Designing a nanobody against a bacterial DUF3501 family protein

The target, a bacterial DUF3501 family protein: MRKVELTEVKNIYEYEKIRDDFRKYIIELKKRRRISVGDRVTLVFENHDTVLFQIQEMMRAERMVDDDEIKFEVETYNQLIPEKDELSATLFIEVDDPKLLRPVLDSFIGLDRGNHVYLQIGDKHKIYAQFEEGHSKEDRISAVHFIKFKFTPEQINDFKDFRNDVKVVIDHQNYKAEAVMSNEMRQELIKDFDSD

The starting nanobody, numbered sequentially along the chain: QVQLQESGGGLVQPGGSLRLSCAASGRTSPNYEVSWFRQAPGKEREFVATAIFPYGIRFYADSVQGRFTVSRDNAKNTVYLQMNSLKPEDTAVYYCAIEQLIPVSPDNSYWGQGTQVTVSS

Structure prediction before any mutation:
Amino acid sequence: MRKVELTEVKNIYEYEKIRDDFRKYIIELKKRRRISVGDRVTLVFENHDTVLFQIQEMMRAERMVDDDEIKFEVETYNQLIPEKDELSATLFIEVDDPKLLRPVLDSFIGLDRGNHVYLQIGDKHKIYAQFEEGHSKEDRISAVHFIKFKFTPEQINDFKDFRNDVKVVIDHQNYKAEAVMSNEMRQELIKDFDSD
Amino acid sequence: QVQLQESGGGLVQPGGSLRLSCAASGRTSPNYEVSWFRQAPGKEREFVATAIFPYGIRFYADSVQGRFTVSRDNAKNTVYLQMNSLKPEDTAVYYCAIEQLIPVSPDNSYWGQGTQVTVSS
């Protein structure tokens, strides 16, 4: 998938002019890219446009105007854009009650290590999530993780074959859940393999 | 590498306020999580507060909820812990830790050296 180019990034003043329309577009796009896996975990699959939105919103929130800082952030956020042979997602551990946040997060310790999060394609393929190292402590875990699912060519072909169900599965000692991807979500994510 | 330096600790009376600073040296992305911890003498380090700035996520230990607030000034590469209505139980060495959400280097987790807060009646 093409990276965000510096030339497509609007400065914060120009961004304000188009922000409302861009937000509406991104909200609709994320409906096709968001999946809840049980009550506490949500994945949002990233593409060029969701990454561009994150850059623009962060620049706005931080009132970022320095070109060198902006370039650095564009290069940093481009790591979230999937290559042709992968899907990229943000994983959220969500808690409604602030008093429960610490115990809930602690129950997920180790989720980012080992083979606890995967895509299941039919009966044939398990594709394990690759987490960024160093984002959580051995005795703590972050509420936000960036993960990638790397595919072989055969796995891509079977992902595109709607005769196969595709599930997001979490199999952690304290959290076991799965969710089937809708056909609408499948159609959206297939675009990521086509360099669009 | 990024290094963190806490400051702003000191001696304060119960009911008083302090603002701790956590200044980062080196280049960071504002896409990070900051956590504050504290350790009283003879006790284990305990969680105080976390902020995940890009997502507006904040959470606090029950003992500090409503009294402590995390904020930042990205232009200064500095994170703050505003501590209000301080109690003797808040006496501890306070540490900040920053984790880059998206890697910017081989090491993306940084700790400060700590600053002493003493609440004495």

Every structure and every shift in binding described here is computed by a model, and none is measured.

We begin with P54→Q in the binder's CDR2, which is predicted to be beneficial. The proline has no steady contact with the target, whereas glutamine rests against the target's helical M58, so its extra reach probably helps. Nearby, binder N74 gains a hydrogen bond to target E62, while binder P30 and N31 lose some packing. This variant becomes the parent, the design on which further changes are made.

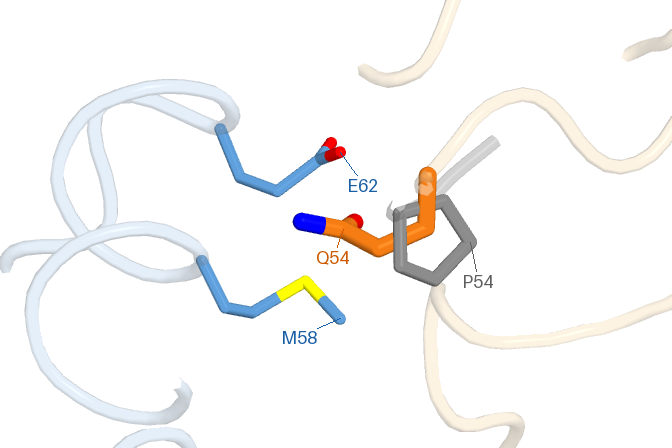
P54→Q beside target M58 and E62, with the old side chain in gray, the new one in orange and target residues in blue. Throughout, dashed lines are the polar contacts of just the one model drawn; the text goes by what most predictions agree on, which may be fewer bonds.

Next comes R27→F in CDR1, and it is expected to reduce affinity sharply. Arginine lies against the target's F72. One might imagine two aromatic rings pairing well, but the new phenylalanine finds no lasting contact, and the hydrogen bond from binder N74 disappears too. A long, flexible side chain seems to reach this helix better than a rigid ring. We keep the parent.

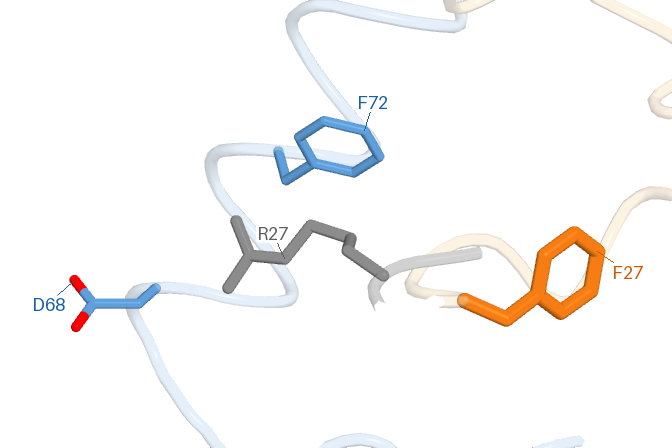
R27→F with target D68 and F72.

Further along CDR1, N31→L makes the nanobody far less likely to bind, by the model. Asparagine forms a hydrogen bond with target Y77, which a leucine side chain cannot do. That may matter in this parent, but the model cannot place the variant with confidence, so we have no new contacts to check the idea against. The change is dropped.

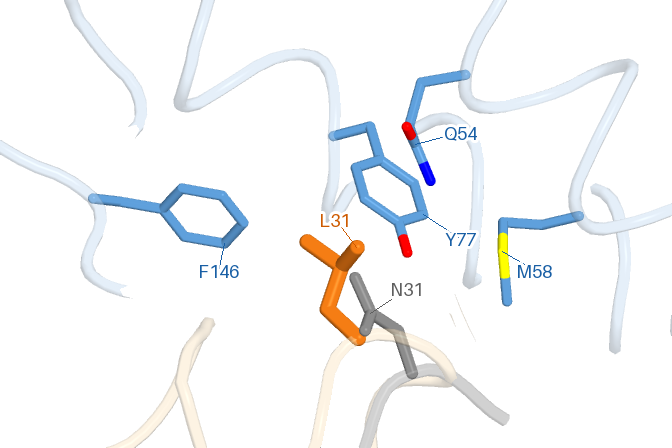
N31→L with target Q54, M58, Y77 and F146.

In CDR3, I102→Y comes out far behind in the prediction. Isoleucine nestles among target T76, Y77, Q79, L80 and F146, in a largely hydrophobic spot where a helix meets a strand. The tyrosine variant yields no reliable bound structure. Plausibly its large ring and hydroxyl do not fit there, and we stay with isoleucine.

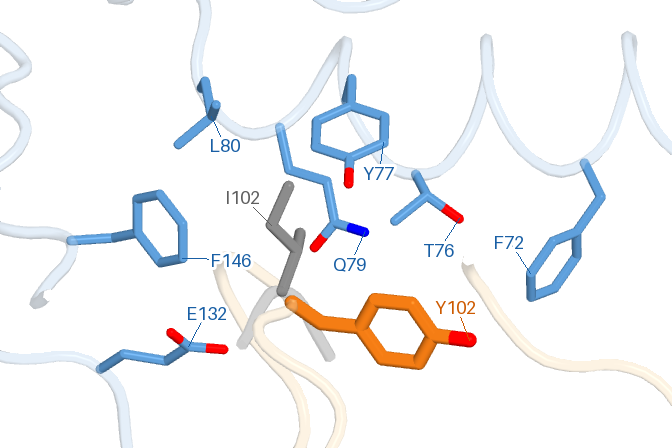
I102→Y with target T76, Y77, Q79, L80 and F146.

Now two CDR1 changes together, T28→L and P30→R. The pair is expected to enhance affinity. Binder position 28 only grazes target F72 and E73, before and after. At position 30, proline touches target M58 and E62. Arginine keeps those contacts, reaches M64, forms salt bridges with E62 and E69, and makes a backbone hydrogen bond to E73. A long, positive side chain suits this acidic patch, although the variant cannot tell us which change earns the gain. Both join Q54 in the new parent.

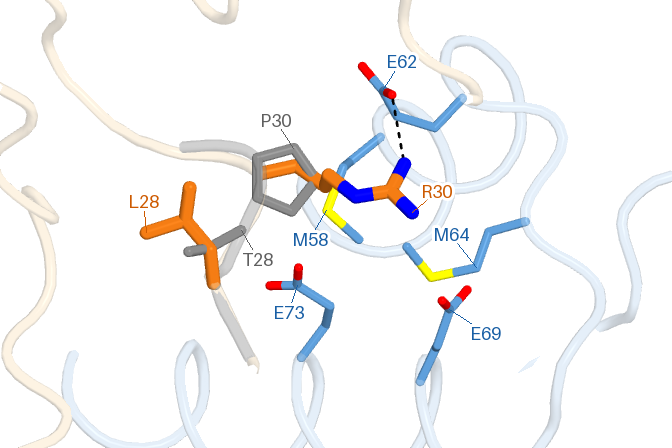
T28→L and P30→R with target M58, E62, M64, E69 and E73.

Back in CDR2, Y55→D is predicted to be deleterious. Tyrosine covers F92 and V144 on the target's strands, while aspartate touches only V144. Elsewhere, binder E33 trades its hydrogen bond with target S142 for a salt bridge with R140. The likely cost is putting a short, charged group where a ring covered a hydrophobic surface. The parent stands.

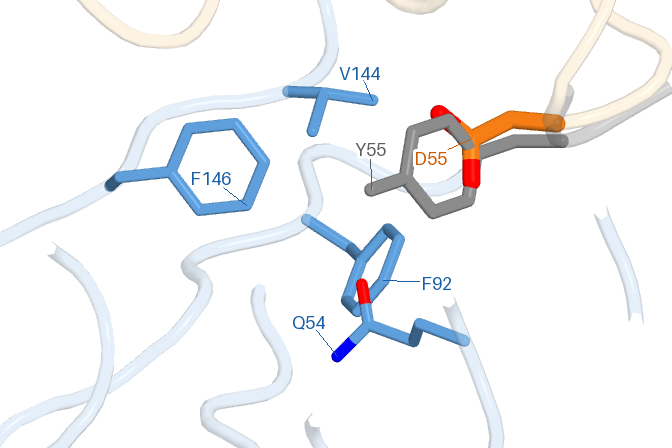
Y55→D with target Q54, F92, V144 and F146.

With V104→Y in CDR3, the model finds binding much less likely. Valine sits against target F72 and T76, but tyrosine ends up beside Q79, E132 and K148 instead. The disturbance spreads: binder I102 loses target Y77, and binder E99 stops packing against H135. Other contacts appear, yet the ring seems too bulky for the valine's place on the helix. We do not keep it.

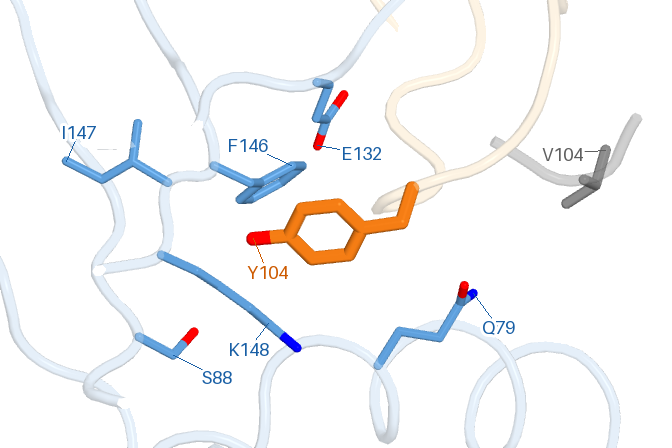
V104→Y with target Q79, E132, F146 and K148, the old binder laid onto the new pose.

We return to N31→L, now on the parent carrying L28 and R30, and here it is predicted to be neutral. Leucine gives up the hydrogen bond to target Y77 but still lies against that ring, and it also reaches F146. So the hydrogen bond is not essential. Perhaps the changed CDR1 now holds the loop well enough to absorb a substitution that was costly earlier. With no gain, N31 stays.

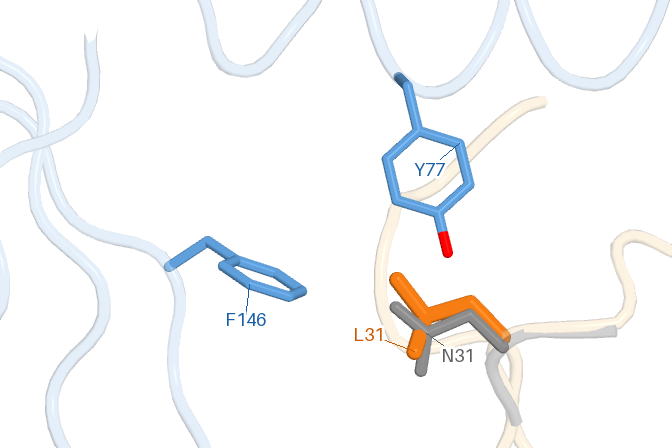
N31→L with target Y77 and F146.

P103→K, in CDR3, comes out level in the prediction. Proline makes a backbone hydrogen bond to target Q79 and leans on E132. With lysine, there are backbone hydrogen bonds to both, but no salt bridge to the glutamate. These contacts rely on the main chain, which may be why the side chain matters little. The parent is unchanged.

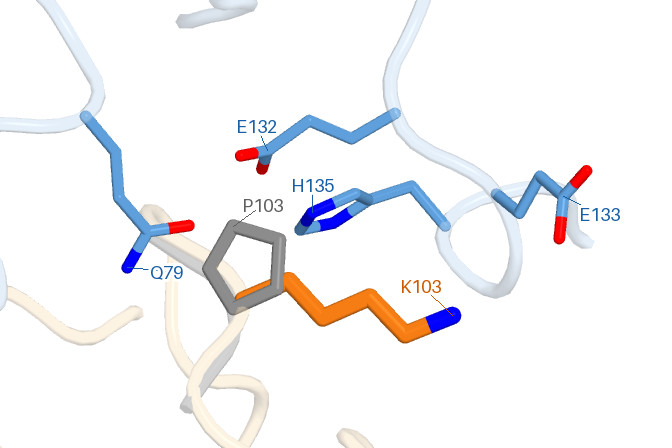
P103→K with target Q79, E132, E133 and H135.

Combining N31→L in CDR1 with P106→E in CDR3 is expected to leave affinity about where it is. Leucine again exchanges the hydrogen bond for packing across target Y77 and F146. Neither proline nor glutamate at binder position 106 has a steady partner on the target, so the new charge appears to have nothing to act on. Neither change is carried forward.

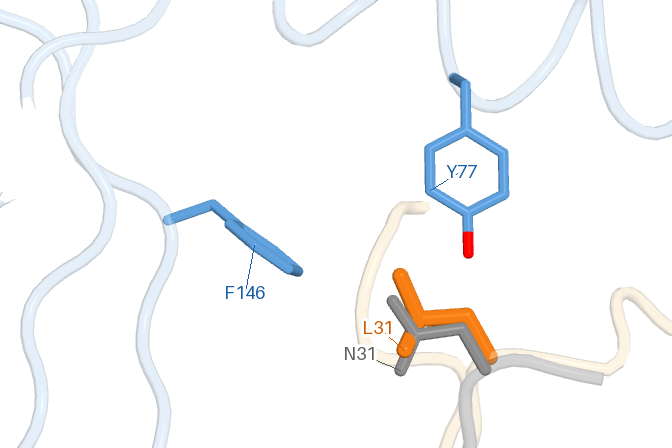
N31→L with target Y77 and F146.

When N31→L is paired with V34→L, also in CDR1, the variant is about as likely to bind as the parent, by the model. L31 lies against the same target aromatics, and binder position 34 stays out of steady contact with either side chain. Binder I102 loses its contact with target Y77, at no evident net cost. Again we keep the parent.

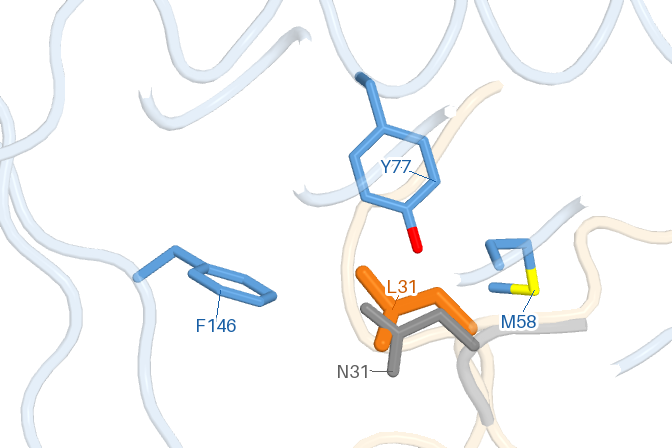
N31→L with target M58, Y77 and F146.

Now take S29→T in CDR1 with I102→P in CDR3, a combination predicted to be neutral. Serine's hydrogen bond to target E73 gives way to threonine packing against F72 and E73. Proline loses target Q79 but keeps T76, Y77, L80 and F146. Set beside the tyrosine result, this suggests that binder position 102 needs a compact, nonpolar residue more than it needs isoleucine itself. The pair is not adopted.

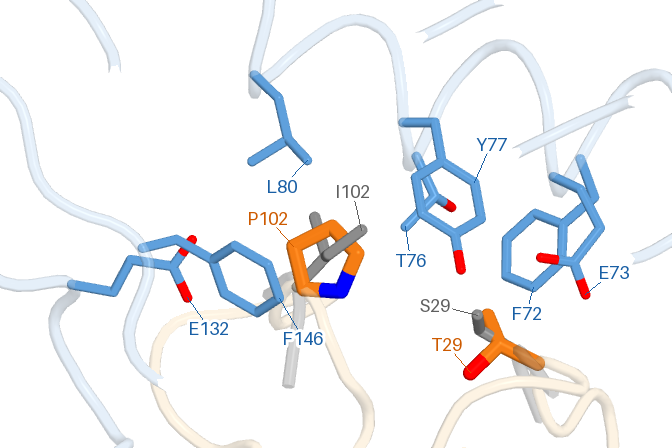
S29→T and I102→P with target F72, E73, T76, Y77, L80 and F146.

R30→N in CDR1, together with L101→Y in CDR3, is expected to reduce affinity greatly. Asparagine keeps target M58 and the backbone hydrogen bond to E73, but loses M64 and the salt bridges with E62 and E69. At binder position 101, tyrosine retains leucine's contacts with target V144 and F146, adds H135, and hydrogen bonds to S142. The damage could come from the shorter reach at 30, the added bulk at 101, or both. The variant is set aside.

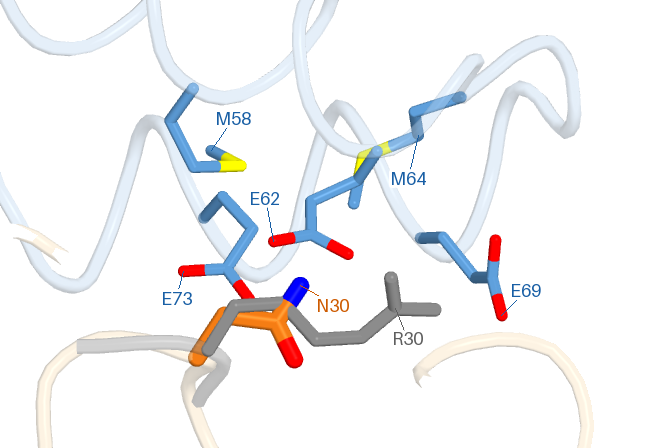
R30→N with target M58, E62, M64, E69 and E73.

Changing E33→Y in CDR1 and E99→R in CDR3 puts the design behind in the prediction. Tyrosine replaces a hydrogen bond to target S142 with packing against R140 and S142. Binder E99 has a hydrogen bond to target H135 and a salt bridge with K137, whereas arginine merely brushes G134, H135 and S136. Removing both negative charges beside a loop bearing K137 and R140 is a plausible cause, though we cannot divide the loss between them. Both glutamates stay.

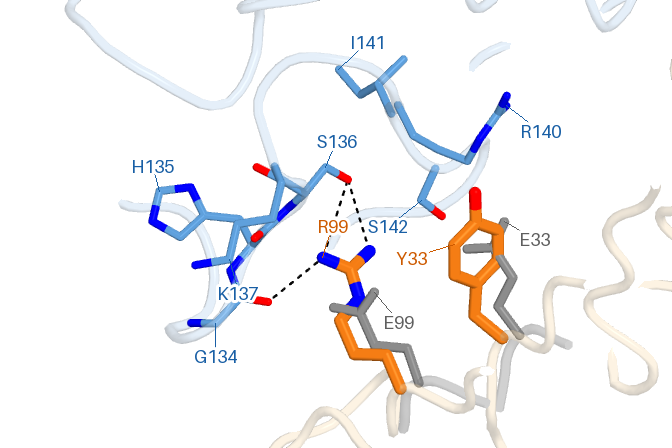
E33→Y and E99→R with target H135, K137, R140 and S142.

On its own, R30→H in CDR1 is predicted to make little difference. Histidine keeps the packing against target M58, E62 and M64 and the backbone hydrogen bond to E73, but forms no salt bridges. This refines our reading of the arginine: its charge appears dispensable, and covering that patch may matter more. R30 remains in the parent.

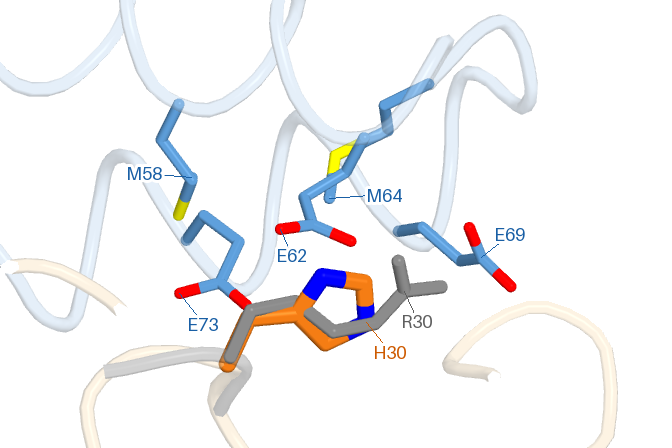
R30→H with target M58, E62, M64, E69 and E73.

Shortening the acid in CDR3, with E99→D, leaves the design level in the prediction. Aspartate loses the hydrogen bond and packing with target H135 but preserves the salt bridge with K137. That suggests the negative charge is the more useful feature at this position. There is no gain, so we keep E99.

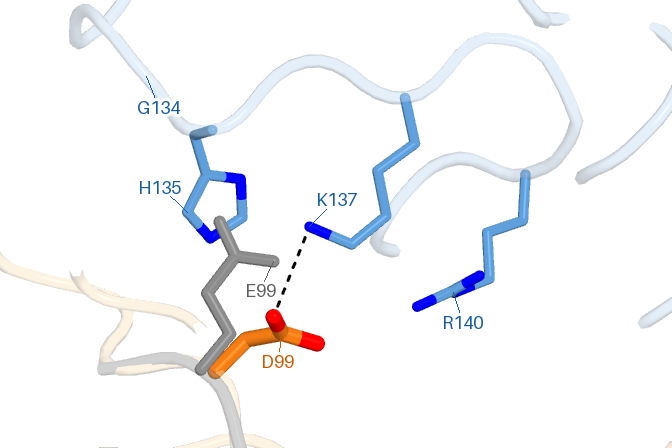
E99→D with target G134, H135, K137 and R140.

In CDR2, Y55→V makes the nanobody less likely to bind, by the model. Where tyrosine spans target F92 and V144, valine loses F92 and hardly reaches V144. Valine is hydrophobic, so unwanted charge cannot explain both this result and the aspartate one. What the two replacements share is a short side chain, which points to the ring's size and reach. Y55 stays.

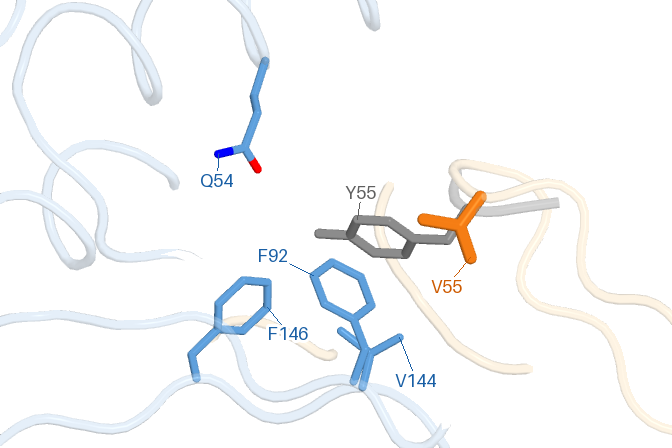
Y55→V with target Q54, F92, V144 and F146.

The best design overall carries T28→L, P30→R and P54→Q. It is more likely to bind than the starting nanobody, by the model, and its interface is predicted with confidence.

Its sequence: QVQLQESGGGLVQPGGSLRLSCAASGRLSRNYEVSWFRQAPGKEREFVATAIFQYGIRFYADSVQGRFTVSRDNAKNTVYLQMNSLKPEDTAVYYCAIEQLIPVSPDNSYWGQGTQVTVSS

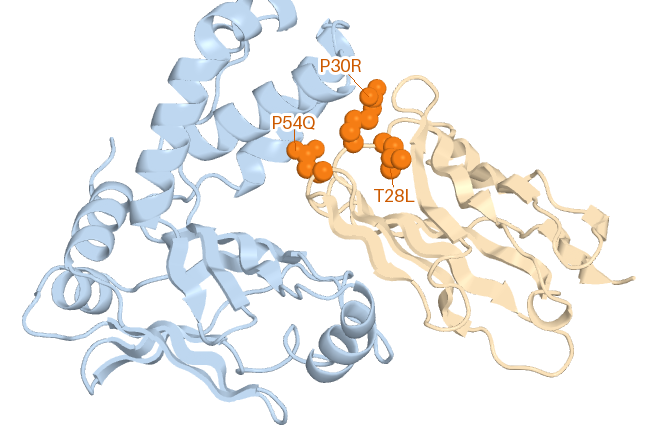
The whole final complex, with the target in pale blue, the binder in pale orange and the side chains that differ from the start as orange spheres.

So what does this target want from a binder? Along its helices, the predictions favor side chains with reach: arginine at binder position 27 against target F72, glutamine over proline at 54 near target M58, and arginine or histidine at 30 across target M58, E62 and M64. Binder position 31, beside target Y77, accepts leucine as well as asparagine, but only in the parent with L28 and R30.

On the target's strands, the predictions favor a large ring at binder position 55 to cover F92 and V144. In CDR3 they favor compact, nonpolar residues: leucine at 101 against target V144 and F146, isoleucine or proline at 102 among T76, Y77, L80 and F146, and valine at 104 against F72 and T76. Facing the target's basic loop, they favor an acid of either length at binder position 99, with E33 retained nearby.

The changes to avoid, by the model, are phenylalanine at binder position 27, short side chains at 55, and tyrosine at 102 or 104. The same goes for R30→N with L101→Y and for E33→Y with E99→R, though each of those is known only as a pair.